A phenylalanine is the most distinctive residue of this site, sitting in a strand just beyond a loop that carries a tyrosine and an arginine. It belongs to our target, a GAF domain-containing protein from Halobacillus salinus, of which the sequence here may be a single domain.

Target: MMIHINELFKELQMASNADFLAIALMDHDIGKIKWMYAHNALNEKYKAMEISYGRGVAGRVMQVGTAWLCSSKKEWTQKPSEYPILMSEKIESFVAIPLETYRFPIGVLLIGYRKEVILPERKVFEPYVKQLDQWIREEVKG

Starting design, a minibinder of 72 residues: MSEFERELIAQMRRRLKEFKNGEMTPKEFSYVLKQLRFIWEAHRENNGDKDPSDAEALELFELLEEELAKRQ

A model of the two together, with the target as the first chain:
Amino acid sequence: MMIHINELFKELQMASNADFLAIALMDHDIGKIKWMYAHNALNEKYKAMEISYGRGVAGRVMQVGTAWLCSSKKEWTQKPSEYPILMSEKIESFVAIPLETYRFPIGVLLIGYRKEVILPERKVFEPYVKQLDQWIREEVKG
Amino acid sequence: MSEFERELIAQMRRRLKEFKNGEMTPKEFSYVLKQLRFIWEAHRENNGDKDPSDAEALELFELLEEELAKRQ
């Protein structure tokens, strides 16, 4: 299952041309959202981030329950300090998609680009989101 | 009652029905209950709202926990 997530990251990176991939999950022990897995990170700062529900990229996507497609920093509605993962990984455009168990958002997949790009169409990442939803249901401990 | 709380209460009732009908295991239902409580508590903290429906939500959480206990 650890091998499965690494293989999924490699396949998704190839399909989406992502510069950065990450998965955030709810951590019920601390009542915060944490970036638990990352691919091609510039540094390890994501490991220490604790995100409140409704805040940042991950908290906002979990609260709204729909994907957030952001083609440019100009589309940001909050100051950069509200988006620590985007700042630390130098992300300029991204797709952030809720990961769901029983139709509840309990995690977020971030597909990040370090320049402004034409974002991938839904069909590119949708199969991987479905695999992640199933993987989370089977493997993740709350 | 806010739209958020209306949807939350509706979902709690729906999930209870699914569990009673055998459509989810006790482990799955326990997980769903944890998520519902986390979302409810986070909403209250983040928005600073004191909702008059808090008693209904709390009562419903007790019913969900009671039903979980019966099946374990």
């Amino acid at each position: 299952m650890m091998i499965h997530i690494n293989e999924l990251f490699k396949e998704l990176q190839m399909a989406s041309n992502a510069d950065f991939l990450a998965i955030a999950l709810m951590d019920h022990d601390i009542g915060k959202i944490k970036w638990m897995y990352a691919h091609n990170a510039l540094n390890e700062k994501y490991k220490a981030m604790e995100i409140s529900y409704g805040r940042g990229v991950a908290g906002r996507v979990m609260q709204v329950g729909t994907a957030w497609l952001c083609s440019s920093k100009k589309e940001w509605t909050q100051k950069p300090s509200e988006y620590p993962i985007l700042m630390s990984e130098k992300i300029e455009s991204f797709v952030a998609i809720p990961l769901e168990t029983y139709r509840f958002p309990i995690g977020v997949l971030l597909i990040g680009y370090r320049k402004e790009v034409i974002l991938p169409e839904r069909k590119v990442f949708e199969p991987y989101v479905k695999q992640l939803d199933q993987w989370i249901r089977e493997e993740v401990k709350g | 009652m806010s739209e958020f709380e209306r949807e939350l209460i509706a979902q709690m009732r729906r999930r209870l029905k699914e569990f009673k009908n055998g459509e989810m295991t006790p482990k799955e239902f326990s997980y769903v209950l944890k998520q519902l409580r986390f979302i409810w508590e986070a909403h209250r903290e983040n928005n600073g709202d004191k909702d008059p429906s808090d008693a209904e939500a709390l009562e419903l959480f007790e019913l969900l926990e009671e039903e979980l206990a019966k099946r374990q």

All the structures and changes in binding that follow come from computation, not experiment. Mutations are always in the binder, and each candidate is built on and compared with the incumbent, the best design so far.

## Candidate 1: positions 1 and 45

We begin with Met1 to Pro, at the N-terminus, and Glu45 to Arg, in helix 2. The starting design cannot be placed reliably on the target, so neither old residue has known contacts.

The result is a predicted gain, and both mutations are kept. The binder now has a defined pose, yet neither Pro1 nor Arg45 touches the target consistently, so the contacts do not explain the improvement.

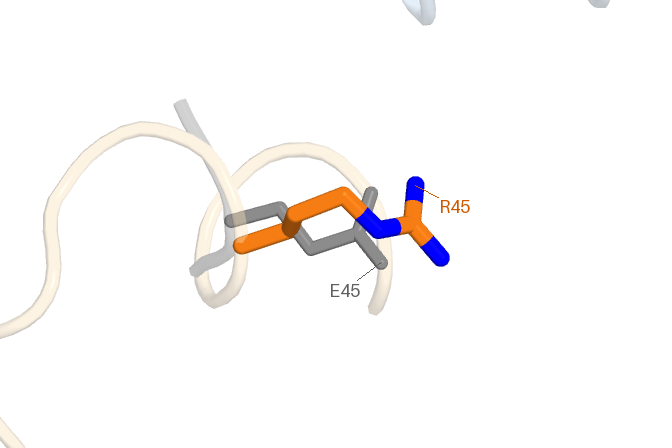
Glu45 to Arg, with the old binder laid onto the new pose and no target residue near enough to draw; close-ups show old side chains in gray, new ones in orange and target residues in blue. Throughout, dashed lines are the polar contacts of just the one model drawn; the text counts only contacts that most of the models share.

## Candidate 2: positions 35 and 36

Gln35 to Phe and Leu36 to Arg change neighbours in helix 2. Both old residues lie against the target's Phe104, and Gln35 also hydrogen-bonds to its His28.

Computed binding goes down sharply, and the incumbent stays. No reliable pose remains. Phenylalanine cannot make the hydrogen bond, and arginine brings charge to a nonpolar contact; either could be responsible.

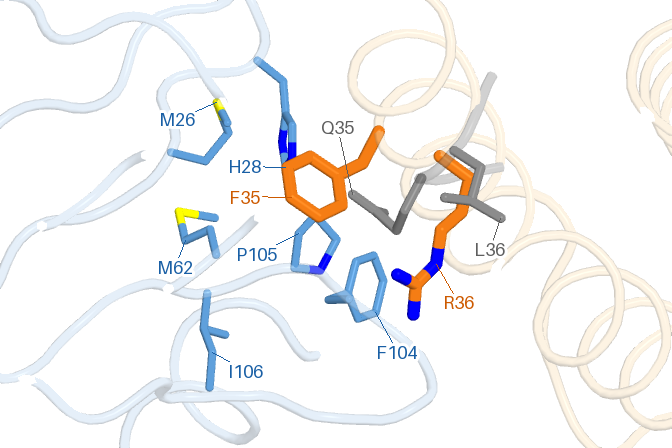
Gln35 to Phe and Leu36 to Arg, with the target's His28, Phe104 and Ile106.

## Candidate 3: positions 7 and 23

Next come Glu7 to Ala, in helix 1, and Glu23 to Ala, in a loop. Glu7 rests on the target's Gln63, while Glu23 makes a backbone hydrogen bond to its Arg103.

Predicted affinity is essentially unchanged, and neither mutation is kept. Ala7 touches the target's Gln63 and Tyr53, Ala23 retains the backbone bond, and a few contacts appear elsewhere. Neither acidic side chain seems essential, which makes sense at position 23, where the bond uses the main chain.

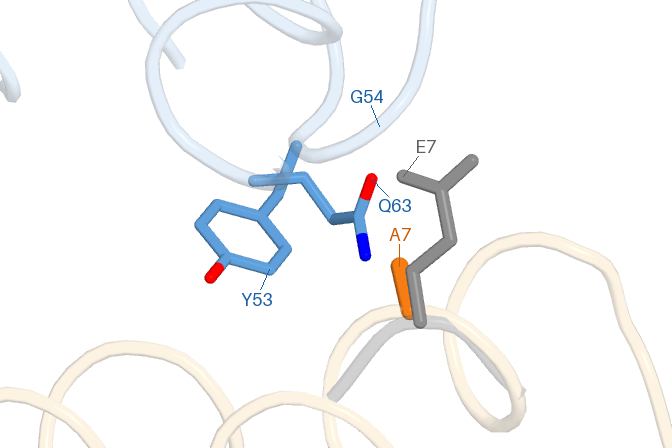
Glu7 to Ala beside the target's Tyr53, Gly54 and Gln63, with the old binder laid onto the new pose.

## Candidate 4: positions 27 and 39

Lys27 to Asn and Ile39 to Val both fall in helix 2. Lys27 lies along the target's Tyr102 and hydrogen-bonds to it; Ile39 contacts the target's Tyr53 and Phe104.

This candidate is far superior by the score and becomes the incumbent. Asn27 makes no lasting contact, while Val39 keeps both aromatic partners. The binder's Val32 shifts from Phe104 to Tyr102, its Gln11 reaches Phe104, and its Arg15 bonds to the backbone of Tyr102. Shorter side chains may let the helices settle better, though we cannot credit either mutation alone.

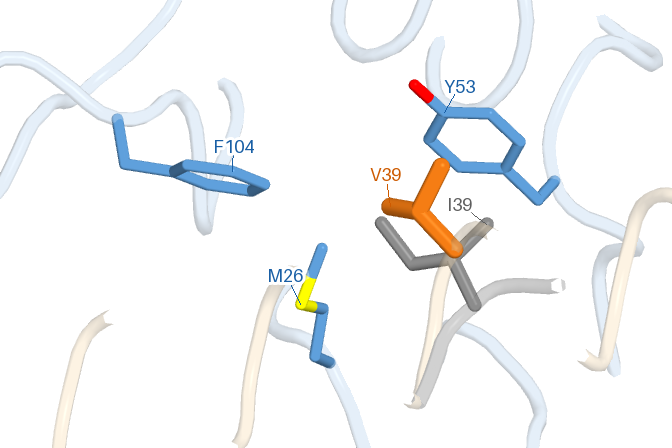
Ile39 to Val, with the target's Met26, Tyr53 and Phe104.

## Candidate 5: positions 35 and 38

Consider Gln35 to Thr with Phe38 to Thr. Gln35 now touches the target's Ile106 as well as Phe104 and His28. Phe38, a turn further along helix 2, covers the target's Met26, His28, Gly31 and Lys32.

The predicted loss is large, and the pair is discarded. The model finds no dependable pose. Threonine is probably too short to replace either the reach of glutamine or the broad face of the ring.

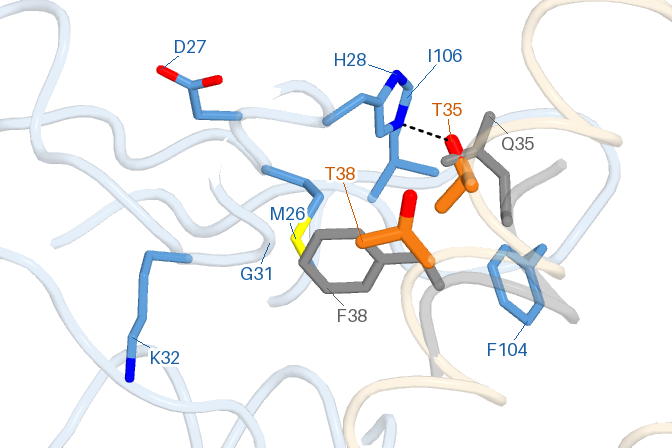
Gln35 to Thr and Phe38 to Thr, with the target's Met26, His28, Gly31, Lys32, Phe104 and Ile106.

## Candidate 6: positions 28 and 38

Here the mutations are Glu28 to Arg and Phe38 to Tyr. Glu28, early in helix 2, leans on the target's Tyr102, and Phe38 covers the patch around the target's Met26 and His28.

By the model, this candidate is much less likely to bind, so the incumbent stands. Its placement is uncertain. The added hydroxyl may not fit a close-packed patch, or the charge reversal may be unwelcome near the target's Arg103.

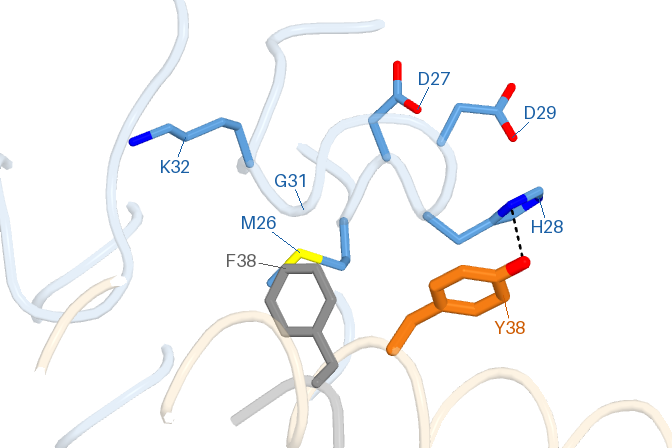
Phe38 to Tyr, with the target's Met26, His28, Gly31 and Lys32.

## Candidate 7: positions 15 and 34

Arg15 to Ala is paired with Lys34 to Arg. From helix 1, Arg15 hydrogen-bonds to the backbone of the target's Tyr102 and Arg103, despite the like charge of the latter. Lys34, in helix 2, touches the target's His28.

Predicted affinity falls steeply, and both are dropped. There is no trustworthy pose to inspect. Losing the hydrogen bonds is the likelier cause, since lysine to arginine is conservative, but neither mutation is tested alone.

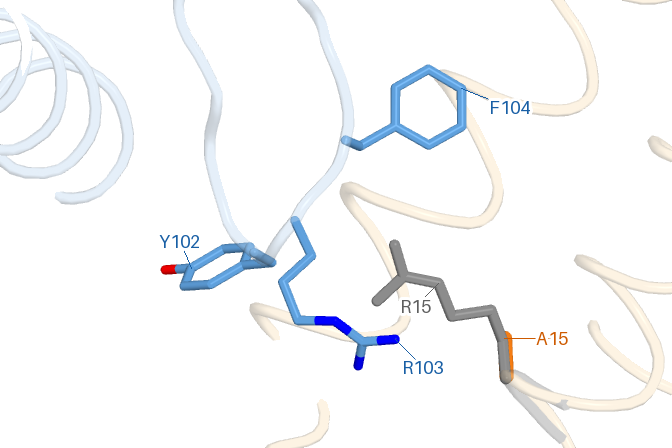
Arg15 to Ala near the target's Tyr102, Arg103 and Phe104, with the variant laid onto the earlier design's pose.

## Candidate 8: positions 35 and 36

Now take Gln35 to Ile and Leu36 to Phe. Both old residues contact the target's Phe104, with Gln35 also reaching its His28 and Ile106.

The candidate is far inferior by the score and is set aside. Again the binder has no settled position. Isoleucine cannot hydrogen-bond to His28, and a ring at position 36 may crowd Phe104. A nonpolar surface does not necessarily reward more hydrophobic partners.

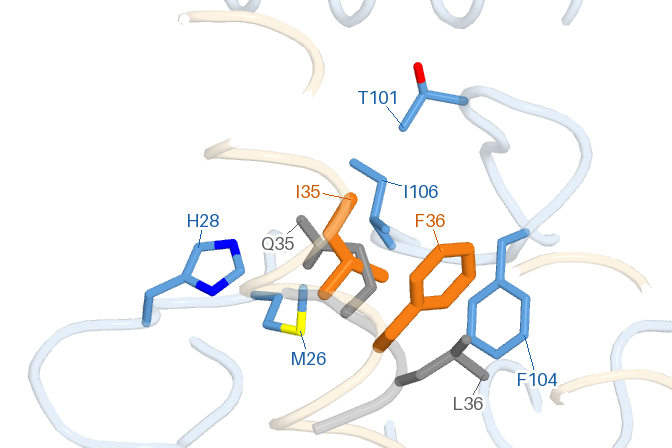
Gln35 to Ile and Leu36 to Phe, with the target's His28, Phe104 and Ile106.

## Candidate 9: position 11

Gln11 to Phe is a single mutation in helix 1, where the glutamine lies against the target's Phe104.

Computed binding drops a long way, and Gln11 stays. The pose becomes unreliable. Two aromatic rings can pack well together, but this position probably lacks room for a bulky, rigid side chain.

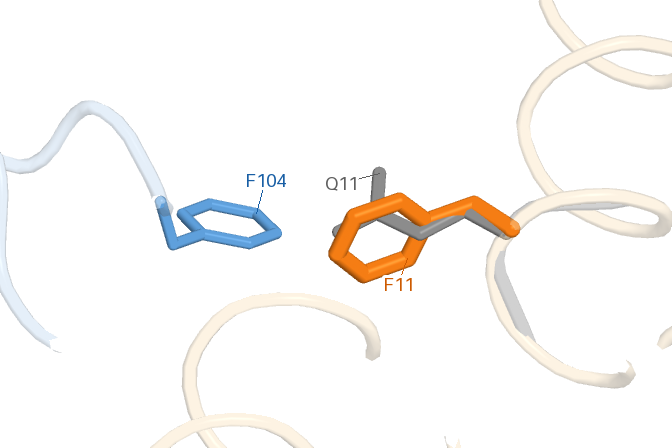
Gln11 to Phe beside the target's Phe104, with the variant laid onto the earlier design's pose.

## Candidate 10: position 43

His43 to Leu changes a helix 2 residue that has no consistent contact with the target.

Predicted affinity rises, giving a new incumbent. Leu43 meets the target's Tyr53, while the binder's Phe4 moves from Tyr53 to the target's Gln63. Leucine favors helices and suits an aromatic surface, and either property may contribute.

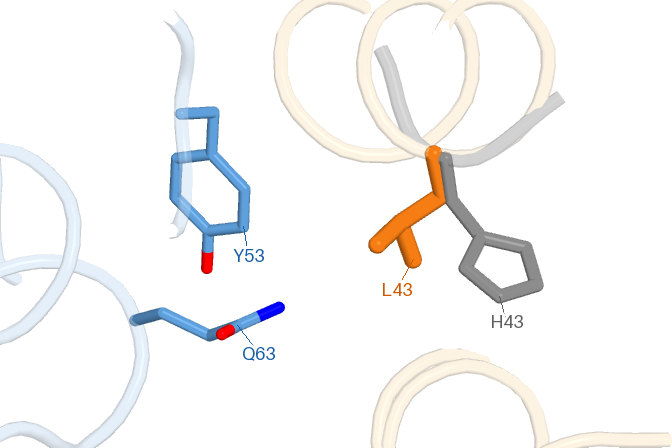
His43 to Leu, with the target's Tyr53 and Gln63.

## Candidate 11: positions 35 and 46

Gln35 to His comes with Asn46 to Asp. Gln35 spans the target's His28, Phe104 and Ile106, whereas Asn46, late in helix 2, only grazes its Tyr53.

We see a large predicted loss and keep neither. The binder can no longer be placed with confidence. Position 35 is the natural suspect, given its many partners, though the new negative charge may also matter.

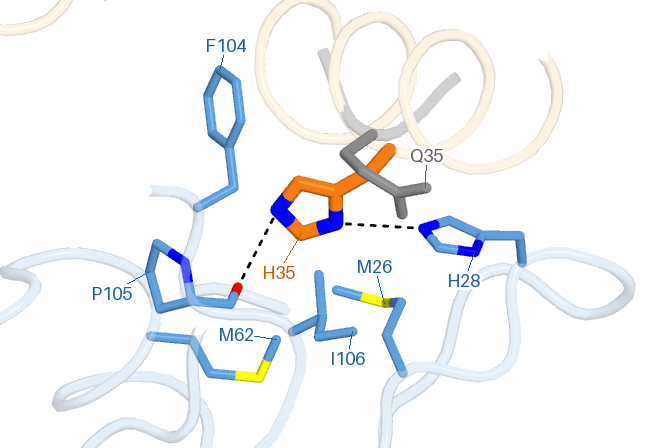
Gln35 to His, with the target's Met26, His28, Phe104 and Ile106.

## Candidate 12: positions 11 and 32

Gln11 to Ala shortens a helix 1 residue touching the target's Phe104. Val32 to Met lengthens a helix 2 residue touching its Tyr102.

Computed binding goes down heavily, leaving the incumbent in place. Ala11 still touches Phe104, and Met32 reaches the target's Thr101, Tyr102 and Phe104. Other contacts form too, but the binder's Arg15 loses its bond to the Arg103 backbone, and its Tyr31 leaves Thr101 and Tyr102. The new packing may displace more useful interactions.

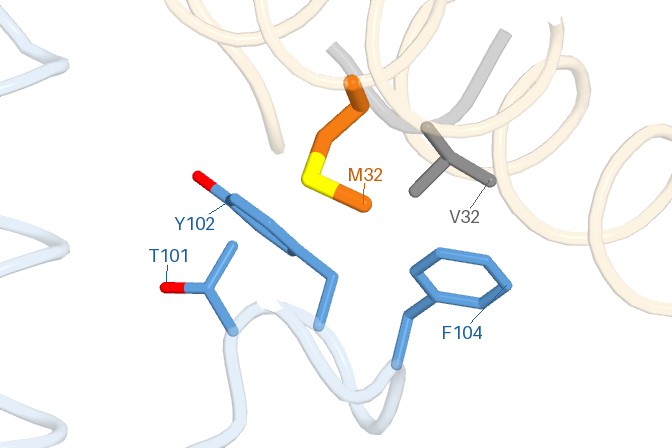
Val32 to Met, with the target's Thr101, Tyr102 and Phe104.

## Candidate 13: positions 4 and 31

Phe4 to His and Tyr31 to Phe alter a ring in each helix. Phe4 contacts the target's Gln63; Tyr31 lies against its Thr101, Tyr102 and Ile106.

The model finds this candidate more likely to bind, and both mutations carry forward. Each new residue keeps the same partners, so the contacts offer no explanation. Histidine may suit the polar Gln63, or the largely nonpolar patch may prefer a ring without a hydroxyl.

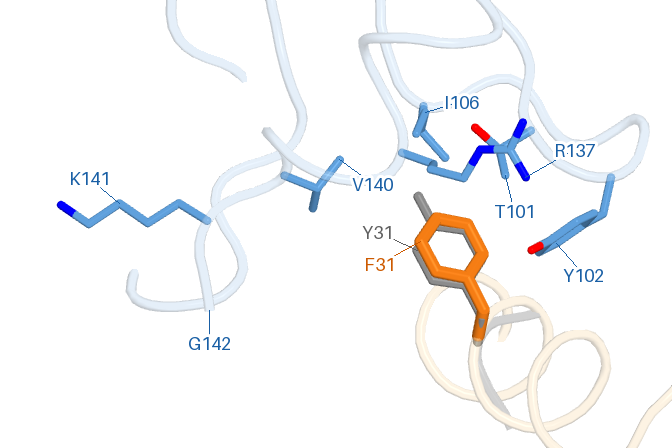
Tyr31 to Phe, with the target's Thr101, Tyr102 and Ile106.

## Candidate 14: position 35

Gln35 to His now appears alone. The glutamine still hydrogen-bonds to the target's His28 and touches its Phe104 and Ile106.

Predicted affinity falls substantially, so glutamine is retained. His35 keeps all three partners, including the hydrogen bond. However, the binder's Arg15 loses its bond to the Arg103 backbone, and its Phe38 and Val39 lose the target's Lys32 and Phe104 respectively, although two contacts form elsewhere. The rigid ring seems to disturb its neighbours: a hydrogen bond is not enough without the shape to match.

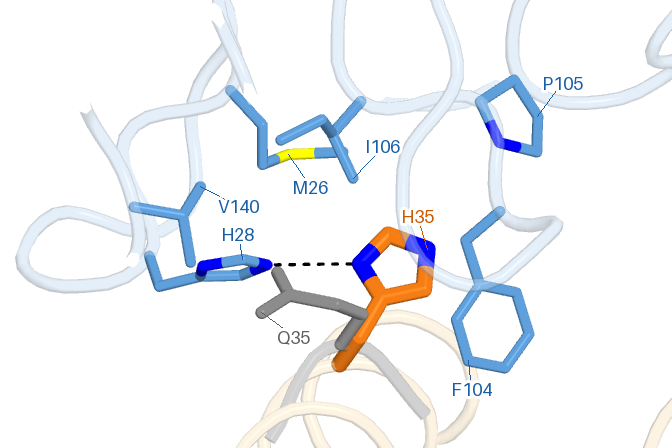
Gln35 to His, with the target's His28, Phe104 and Ile106.

## Candidate 15: positions 16 and 35

Leu16 to Phe accompanies Gln35 to His. Leu16, in helix 1, has no regular target contact, while Gln35 meets the target's His28, Phe104 and Ile106.

By the score the pair is greatly inferior, and it is not adopted. No convincing pose emerges. His35 alone already brings a large predicted loss, so we learn little about Phe16.

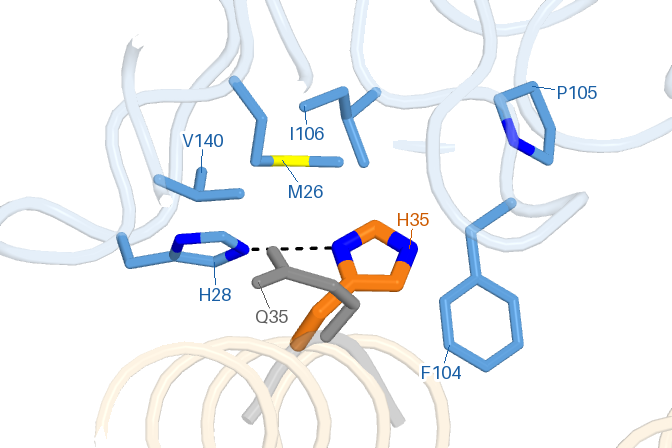
Gln35 to His, with the target's Met26, His28, Phe104 and Ile106.

## Candidate 16: position 24

Met24 to Leu changes a loop residue that makes no persistent contact with the target.

Computed binding holds about level, and the incumbent remains. Leu24 also stays clear of the target, as we might expect of a conservative exchange outside the interface.

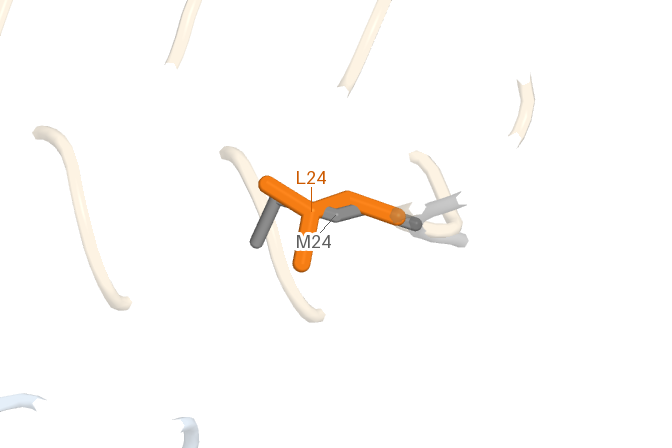
Met24 to Leu, with no target residue close enough to draw.

## What the target wants

The best design overall is candidate 13. It carries Met1 to Pro, Phe4 to His, Lys27 to Asn, Tyr31 to Phe, Ile39 to Val, His43 to Leu and Glu45 to Arg. Its interface is confidently modelled, and its predicted gain over the start is large.

Final design: PSEHERELIAQMRRRLKEFKNGEMTPNEFSFVLKQLRFVWEALRRNNGDKDPSDAEALELFELLEEELAKRQ

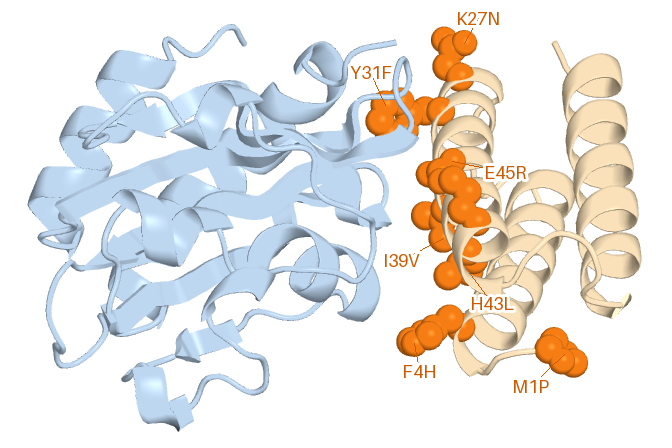
The whole final complex, with the target in pale blue, the binder in pale orange and the side chains that differ from the start as orange spheres.

The predictions favor a binder that surrounds the target's Phe104 with moderately sized side chains: Gln11, Gln35, Leu36 and Val39. Gln35 has the strongest support, since every candidate replacing it fares far worse in the model, though only histidine is tested alone. Its slim, flexible amide can bond to the target's His28 while packing on Phe104 and Ile106.

On either side, the predictions favor plain aromatic rings, with Phe38 over the target's Met26 and His28, and Phe31 against its Thr101, Tyr102 and Ile106. The binder's compact Val32 and its Glu28 also meet Tyr102. These preferences rest on paired mutations and are less certain. Nonpolar residues suit the target's Tyr53, which Val39 and Ala42 cover; leucine is favored at position 43, although its own contact is not evident in the final model.

Polar contacts complete the modelled interface. The binder's Arg15 bonds to the backbone of the target's Tyr102 and Arg103, its Glu18 forms a salt bridge with Arg103, and its Arg45 bonds to the backbone of the target's Gly31. The predictions argue against crowding Phe104 with new rings, replacing Gln35, or making changes that cost Arg15 its hold on the target's backbone.